# Pairing a minibinder with an exposed strand of prefoldin subunit 6

An exposed β-strand poses a double chemical problem. Its backbone offers hydrogen bonds only to a partner in the proper register, and that partner's side chains must also suit the surrounding surface. In prefoldin subunit 6 from Naegleria, such a strand lay beside helices that mixed hydrophobic and charged residues, so a 68-residue minibinder had to cover nonpolar surface without stranding charges away from water. All structures and outcomes here were computed, and none was tested experimentally.

Target sequence: MDPKLLNAIQQINAQQEEVNKISAEIQTQLAKQQSLQAQKNENENVKLEFDIVDESSGVEVYKLIGPVLVKQDFSEAKSNVDKRLEFIKKEVENTDKKIEELLQKKQTLEKSMVDISNWVQQRVAQIQQLQKK

Starting binder sequence: SDEILERIARAVRAALERGQRSRTLVVEPSPDGNTYLAVRFFLDDDGILFVFVYGDDPEDIERLLAVQ

Predicted complex (target, then binder):
């Protein structure tokens, strides 16, 4: 077998393995993104409720701990939701950046694989023409 | 009172078992049927459950249910 043809085929196989690994990681990051977005939406709803309710209104806030409702300090509970939202927003941003990095890496490998595949097809056709003599 | 909180906790847990992650509920603190508390709860994916307990003002109850 032509040594350059063998090397090209081996390179395509190696790049396909890397694409498969990247694709699996993208799926992991997409699942994380969905979970983080759900967490963000739910915490935003809690924050909106805290923003609508005036602390002087007499509305009481509880957390359910096991079977028991435990009364919470209103301003402390509101502050903790704000801090938690800030953390979740940062995690969403980090996950989005990771997905974009992985997509770019995948696209670069796929372009290389197409280019090498085209060269392989042309080389096979050359060899077949030379063998007709 | 502890009995009212126990009724609220049961109503919230029942809604969670039905898959509701946030809801306005009307809880009847006594069996006379004319007194109600509006309760809004929110569950997040970290398992933190916030329960807002409003008073028994019928206009507030109607308003909270209409928003839902």
């Amino acid at each position: 077998m032509d040594p350059k043809l063998l090397n090209a085929i081996q390179q395509i196989n190696a790049q396909q393995e890397e694409v498969n690994k990247i694709s699996a990681e993208i799926q992991t990051q997409l699942a994380k993104q969905q979970s983080l977005q759900a967490q963000k939406n739910e915490n935003e709803n809690v924050k909106l409720e805290f923003d609508i309710v005036d602390e002087s209104s007499g509305v009481e806030v509880y957390k359910l701990i096991g079977p028991v409702l435990v009364k919470q300090d209103f301003s402390e509970a509101k502050s903790n939701v704000d801090k938690r939202l800030e953390f979740i927003k940062k995690e969403v941003e980090n996950t989005d950046k990771k997905i974009e990095e992985l997509l770019q890496k995948k696209q670069t490998l796929e372009k290389s694989m197409v280019d090498i595949s085209n060269w392989v097809q042309q080389r096979v056709a050359q060899i077949q023409q030379l063998q007709k003599k | 009172s502890d009995e009212i909180l126990e009724r609220i906790a049961r109503a919230v847990r029942a809604a969670l078992e039905r898959g509701q992650r946030s809801r306005t509920l009307v809880v009847e603190p006594s069996p006379d049927g004319n007194t109600y508390l509006a309760v809004r709860f929110f569950l997040d994916d970290d398992g933190i459950l916030f329960v807002f307990v409003y008073g028994d003002d019928p206009e507030d109850i109607e308003r909270l249910l209409a928003v839902q």

In the starting model, binder strand 3 paired with the target backbone: Leu49, Val51 and Val53 hydrogen-bonded to target Leu64, Tyr62 and Glu60, respectively. Binder helix 1 and strand 2 supplied flanking contacts. Each candidate carried one binder mutation and was compared with the working design, the best sequence up to that point.

## 1. p.Tyr54Phe

The mutation p.Tyr54Phe was predicted to impair binding. On strand 3, Tyr54 had rested against target Val53 and Val59 while hydrogen-bonding to target Glu49. Phenylalanine lacks the hydroxyl, suggesting that this bond mattered, although the candidate could not be placed reliably on the target.

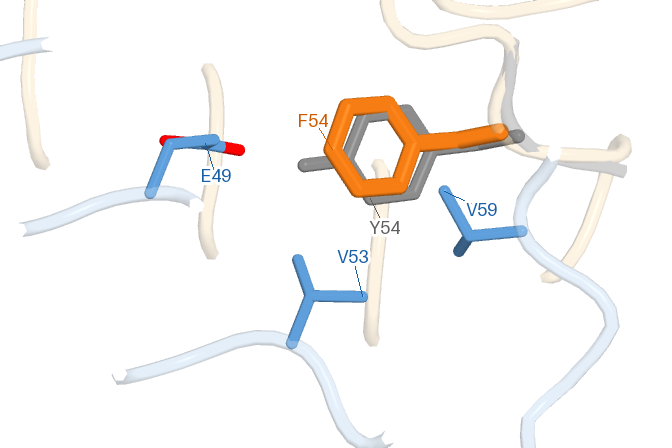
Binder p.Tyr54Phe, with the old side chain gray, the new one orange, and target Glu49, Val53 and Val59 blue. Dashes in these pictures mark polar contacts in a single prediction; some don't hold up in repeat predictions, and the text doesn't count them.

## 2. p.Ala9Asp

Computed binding was about the same with p.Ala9Asp. Alanine in helix 1 had contacted target Leu69, whereas aspartate only grazed target Leu64 and Leu69. The charge may have been tolerated because it could still reach water. The working design kept alanine.

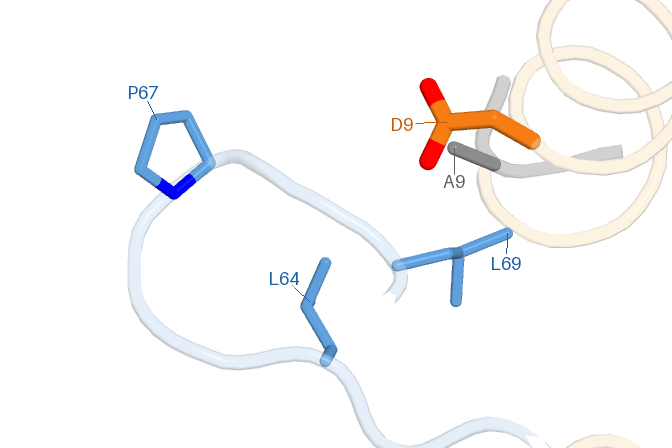
Binder p.Ala9Asp beside target Leu64, Pro67 and Leu69.

## 3. p.Phe42Val

With p.Phe42Val, computed binding went down. From strand 2, the phenyl ring had spanned target Asn45, Val46 and Glu49, of which valine reached only Val46. Binder Phe50 gained contact with target Val61, but this apparently did not make up for the helix surface left uncovered.

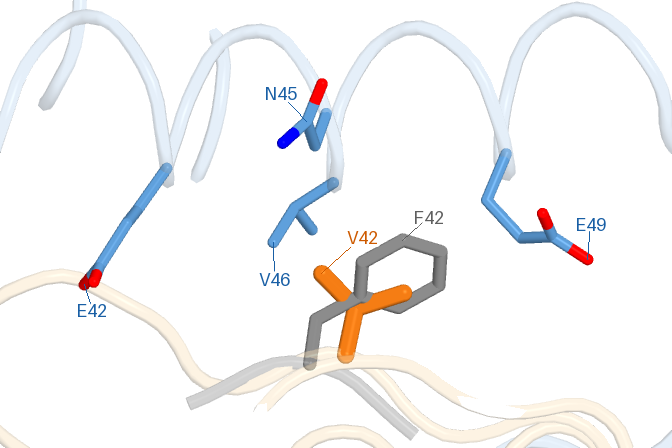
Binder p.Phe42Val with target Glu42, Asn45, Val46 and Glu49.

## 4. p.Phe52Leu

The strand 3 mutation p.Phe52Leu was predicted to impair binding. Phe52 had nestled among target Glu49, Phe50, Val59 and Val61, and the leucine candidate gave no dependable arrangement. Leucine is also hydrophobic, so the ring's size and flat shape probably mattered.

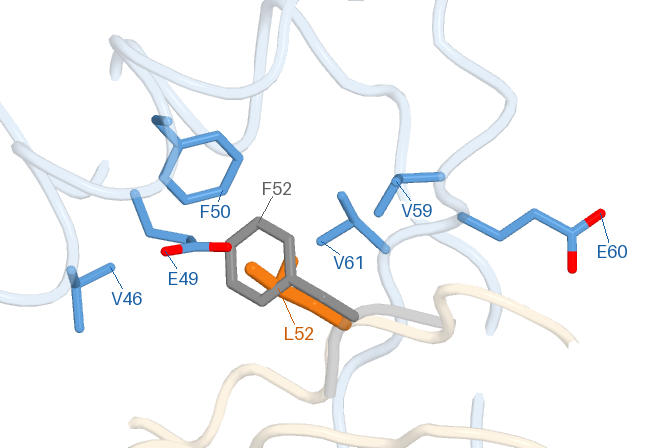
Binder p.Phe52Leu among target Glu49, Phe50, Val59 and Val61.

## 5. p.Phe52Trp

Computed binding fell sharply with p.Phe52Trp. The complex became too uncertain to show what replaced the contacts around target Phe50 and Val61. Aromatic character alone was evidently insufficient, and the larger indole may not have fitted.

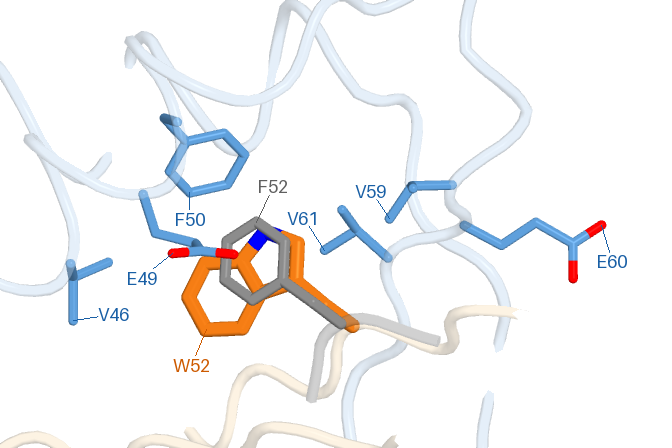
Binder p.Phe52Trp with target Val46, Phe50, Val59 and Val61.

## 6. p.Phe52Arg

The candidate carrying p.Phe52Arg was predicted to bind far more weakly. Arginine could in principle pair with target Glu49, but no trustworthy placement emerged. The old ring's other neighbors were nonpolar, and burying a charge among them was probably costly.

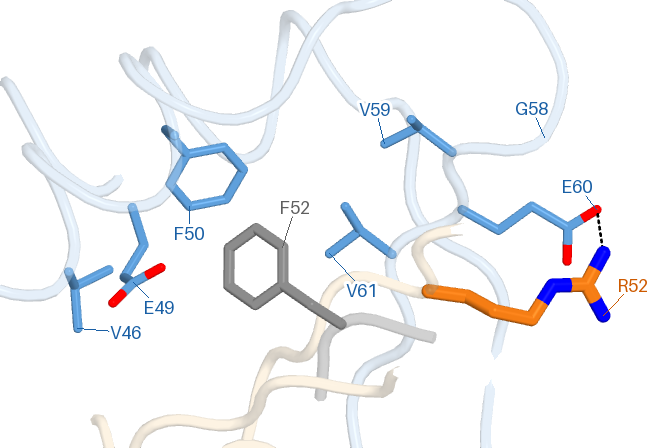
Binder p.Phe52Arg near target Glu49, Phe50, Val59 and Glu60.

## 7. p.Ile8Ser

In helix 1, p.Ile8Ser lowered computed binding. Isoleucine had leaned against target Leu69, while serine left the binder's position unresolved. A short, polar side chain would plausibly cover that leucine poorly, and serine is also less favorable in helices.

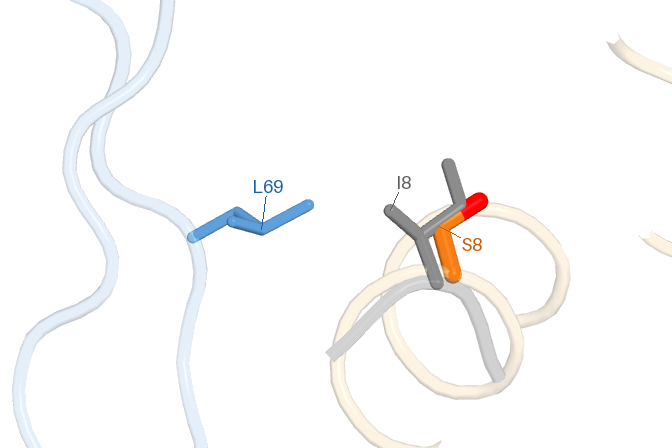
Binder p.Ile8Ser beside target Leu69.

## 8. p.Tyr54Leu

The mutation p.Tyr54Leu was predicted to impair binding severely. Leucine offered neither the hydroxyl that had bonded to target Glu49 nor the ring that had covered target Val53 and Val59. Its own contacts were uncertain, but the larger loss than with phenylalanine suggested that the ring contributed too.

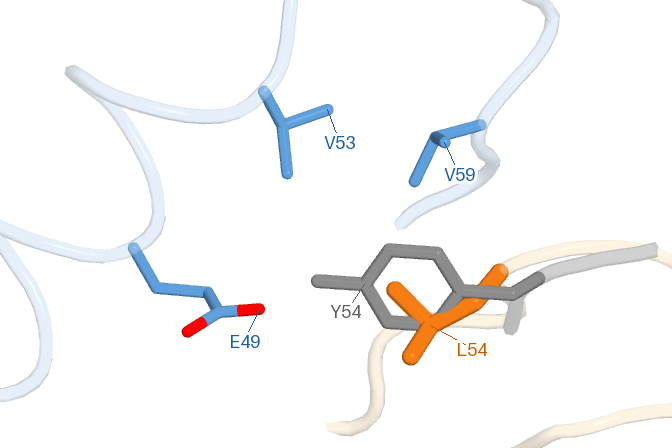
Binder p.Tyr54Leu with target Glu49, Val53 and Val59.

## 9. p.Val51Glu

Computed binding went down steeply with p.Val51Glu. In the middle of the paired strand, valine had bonded to the backbone of target Tyr62 and lain against that residue and target Leu69. The candidate could not be docked with confidence. Glutamate probably brought charge into a nonpolar patch, and it favors strands less than valine does.

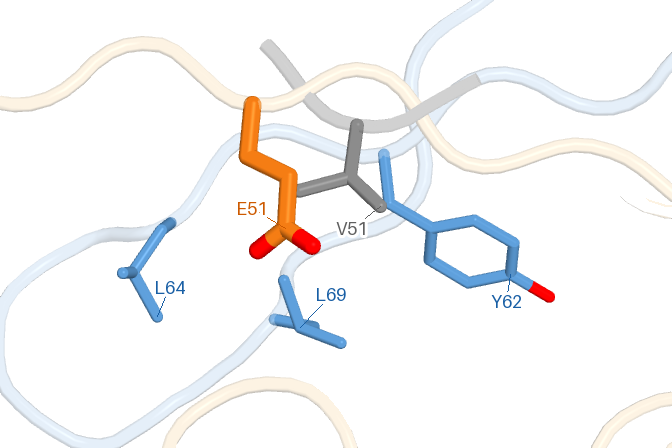
Binder p.Val51Glu with target Tyr62, Leu64 and Leu69.

## 10. p.Phe52Lys

Introducing p.Phe52Lys caused a large drop in computed binding. No reliable complex showed whether lysine could reach target Glu49. As with arginine, a flexible, charged chain seemed a poor substitute for a ring seated against target Phe50, Val59 and Val61.

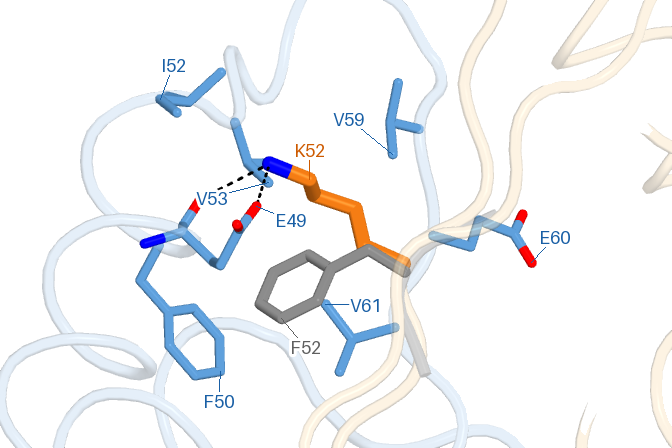
Binder p.Phe52Lys among target Glu49, Phe50, Val59 and Val61.

## 11. p.Phe50Tyr

The mutation p.Phe50Tyr was predicted to improve binding, and it entered the working design. At this strand 3 position, both rings touched target Val46, Phe50, Lys63 and Val81, so the contacts did not explain the gain. The hydroxyl may have suited a partly exposed setting, but no new hydrogen bond appeared.

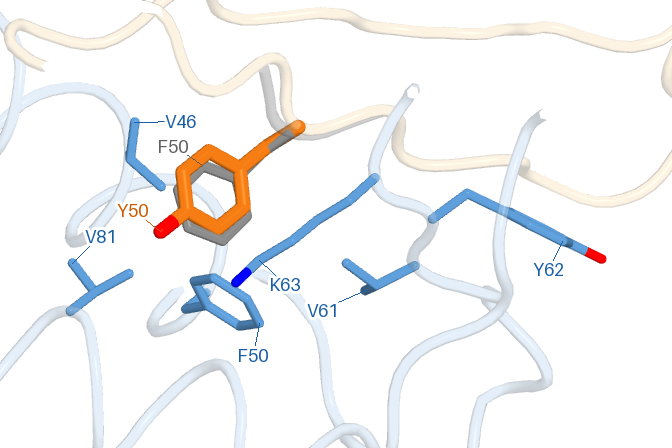
Binder p.Phe50Tyr with target Val46, Phe50, Lys63 and Val81.

## 12. p.Ile8Phe

With p.Ile8Phe, computed binding dropped markedly. Isoleucine's contact with target Leu69 gave way to an ill-defined complex. Taken with the serine result, this suggested a need for a medium-sized hydrophobic side chain, whether to meet the target or to seat helix 1 within the binder.

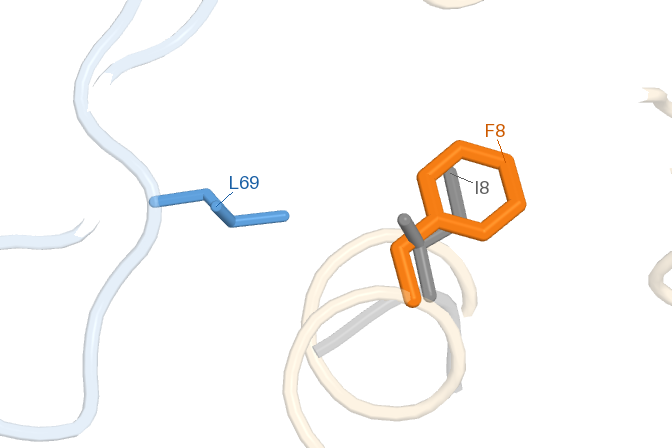
Binder p.Ile8Phe next to target Leu69.

## 13. p.Leu49Phe

Predicted binding was essentially unchanged by p.Leu49Phe, which was not retained. Leucine had touched target Leu64 and hydrogen-bonded to its backbone. Phenylalanine gave up those interactions and met target Asn43, Val46 and Val81 instead, an exchange that appeared roughly even.

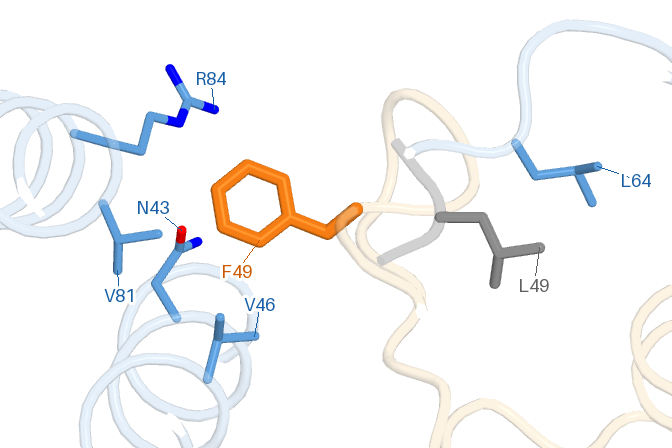
Binder p.Leu49Phe with target Asn43, Val46, Leu64 and Val81.

## 14. p.Leu49Ile

Computed binding went up with p.Leu49Ile, which joined Tyr50 in the working design. Isoleucine preserved both the backbone bond and the nonpolar contact with target Leu64, and binder Val12 now reached that leucine as well. Side chains branched at the β-carbon favor strands, so isoleucine may have steadied the pairing.

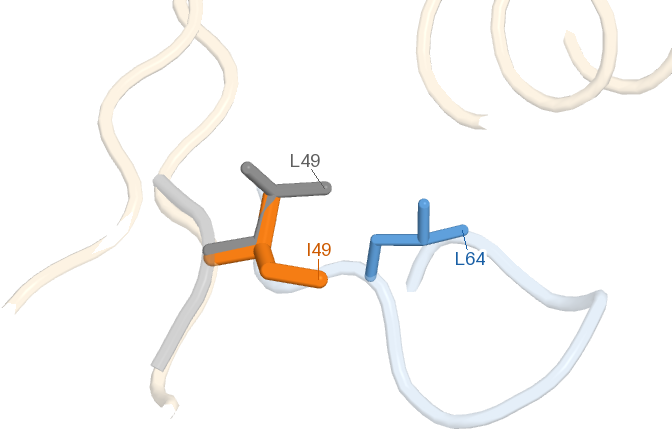
Binder p.Leu49Ile beside target Leu64.

## 15. p.Tyr54Trp

The mutation p.Tyr54Trp was predicted to impair binding greatly. Tryptophan still lay against target Val53 and Val59, and it touched target Glu49, but the hydrogen bond was gone. Every replacement tried here lacked tyrosine's hydroxyl, and the indole's bulk may have added a further penalty.

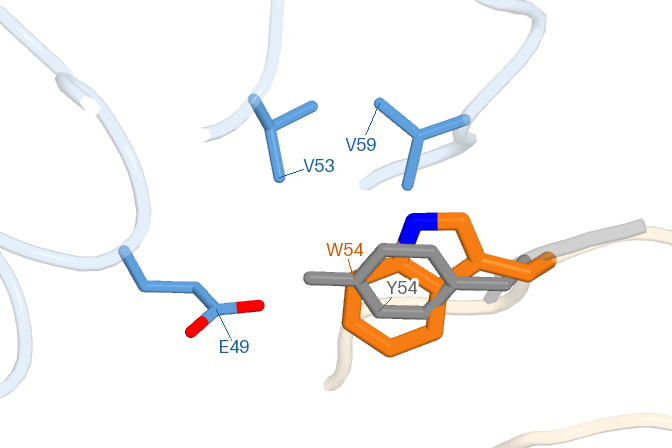
Binder p.Tyr54Trp with target Glu49, Val53 and Val59.

## 16. p.Asp44Val

On strand 2, p.Asp44Val raised computed binding and was carried forward. Asp44 had formed a salt bridge with target Arg84 in the starting model, but in the working design it merely brushed target Glu42 and Asn43. Valine settled against target Glu42, and binder Phe52 gained contact with target Val46. Meanwhile, binder Asp45 lost contact with target Gln39, and binder Asp46 lost its salt bridge to target Arg84. Removing a negative charge near a glutamate while adding a strand-favoring residue plausibly outweighed those losses.

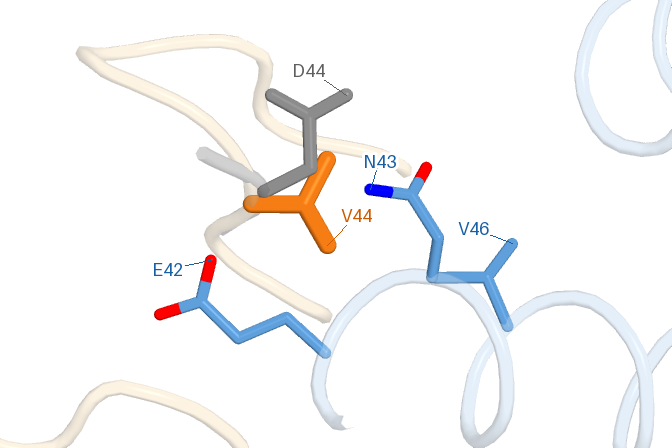
Binder p.Asp44Val near target Glu42, Asn43 and Val46.

## 17. p.Arg40Tyr

Computed binding declined with p.Arg40Tyr. Arginine on strand 2 had lain along target Glu49 and formed a salt bridge with it, whereas tyrosine made no persistent target contact. A new contact between binder Val67 and target Ile52 apparently could not replace the charge pair, and arginine stayed.

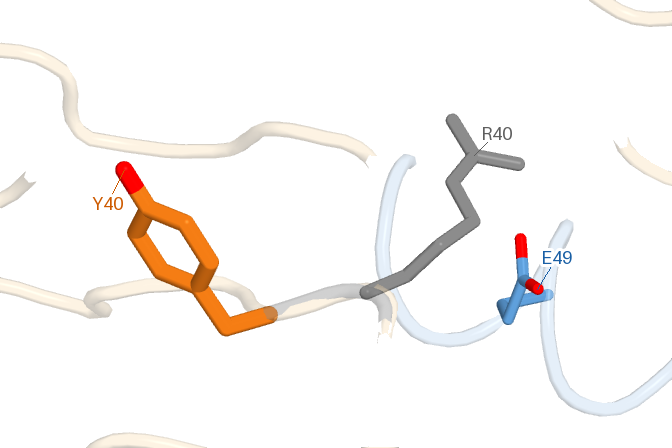
Binder p.Arg40Tyr beside target Glu49.

## The resulting design and the target's preferences

The best design combined p.Asp44Val, p.Leu49Ile and p.Phe50Tyr. It was predicted to bind far better than the starting design, and its interface was modelled with confidence.

Final binder sequence: SDEILERIARAVRAALERGQRSRTLVVEPSPDGNTYLAVRFFLVDDGIIYVFVYGDDPEDIERLLAVQ

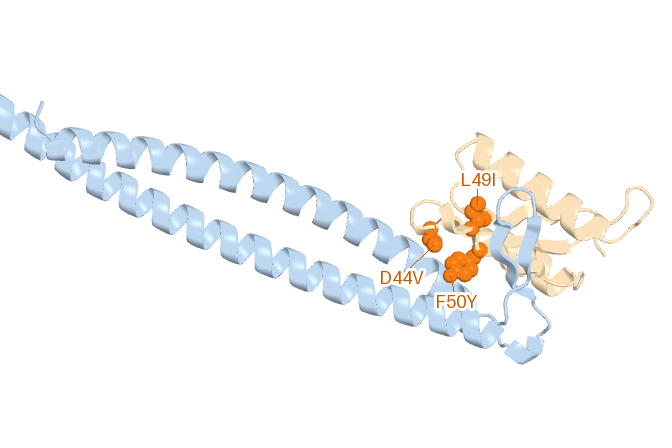
The whole final complex, with the target pale blue, the binder pale orange, and side chains that differ from the start as orange spheres.

The predictions favored an interface built on binder strand 3, with positions 49, 51 and 53 pairing with the target backbone and carrying β-branched hydrophobic side chains. The alternating positions called for particular aromatics: tyrosine over phenylalanine at 50, phenylalanine at 52 against target Phe50 and Val61, and tyrosine at 54 to hydrogen-bond with target Glu49.

Around that strand, the models preferred binder Arg40 as a charge partner for target Glu49, a broad ring at binder position 42 to cover the target helix, and valine over aspartate at binder position 44, near target Glu42. In helix 1, they favored a medium-sized hydrophobic residue at position 8, while position 9 tolerated aspartate.

The changes to avoid, according to these predictions, were adding charge at binder positions 51 or 52, shrinking the side chain at 42, going either smaller or larger at 8 or 52, and giving up the polar interactions with target Glu49.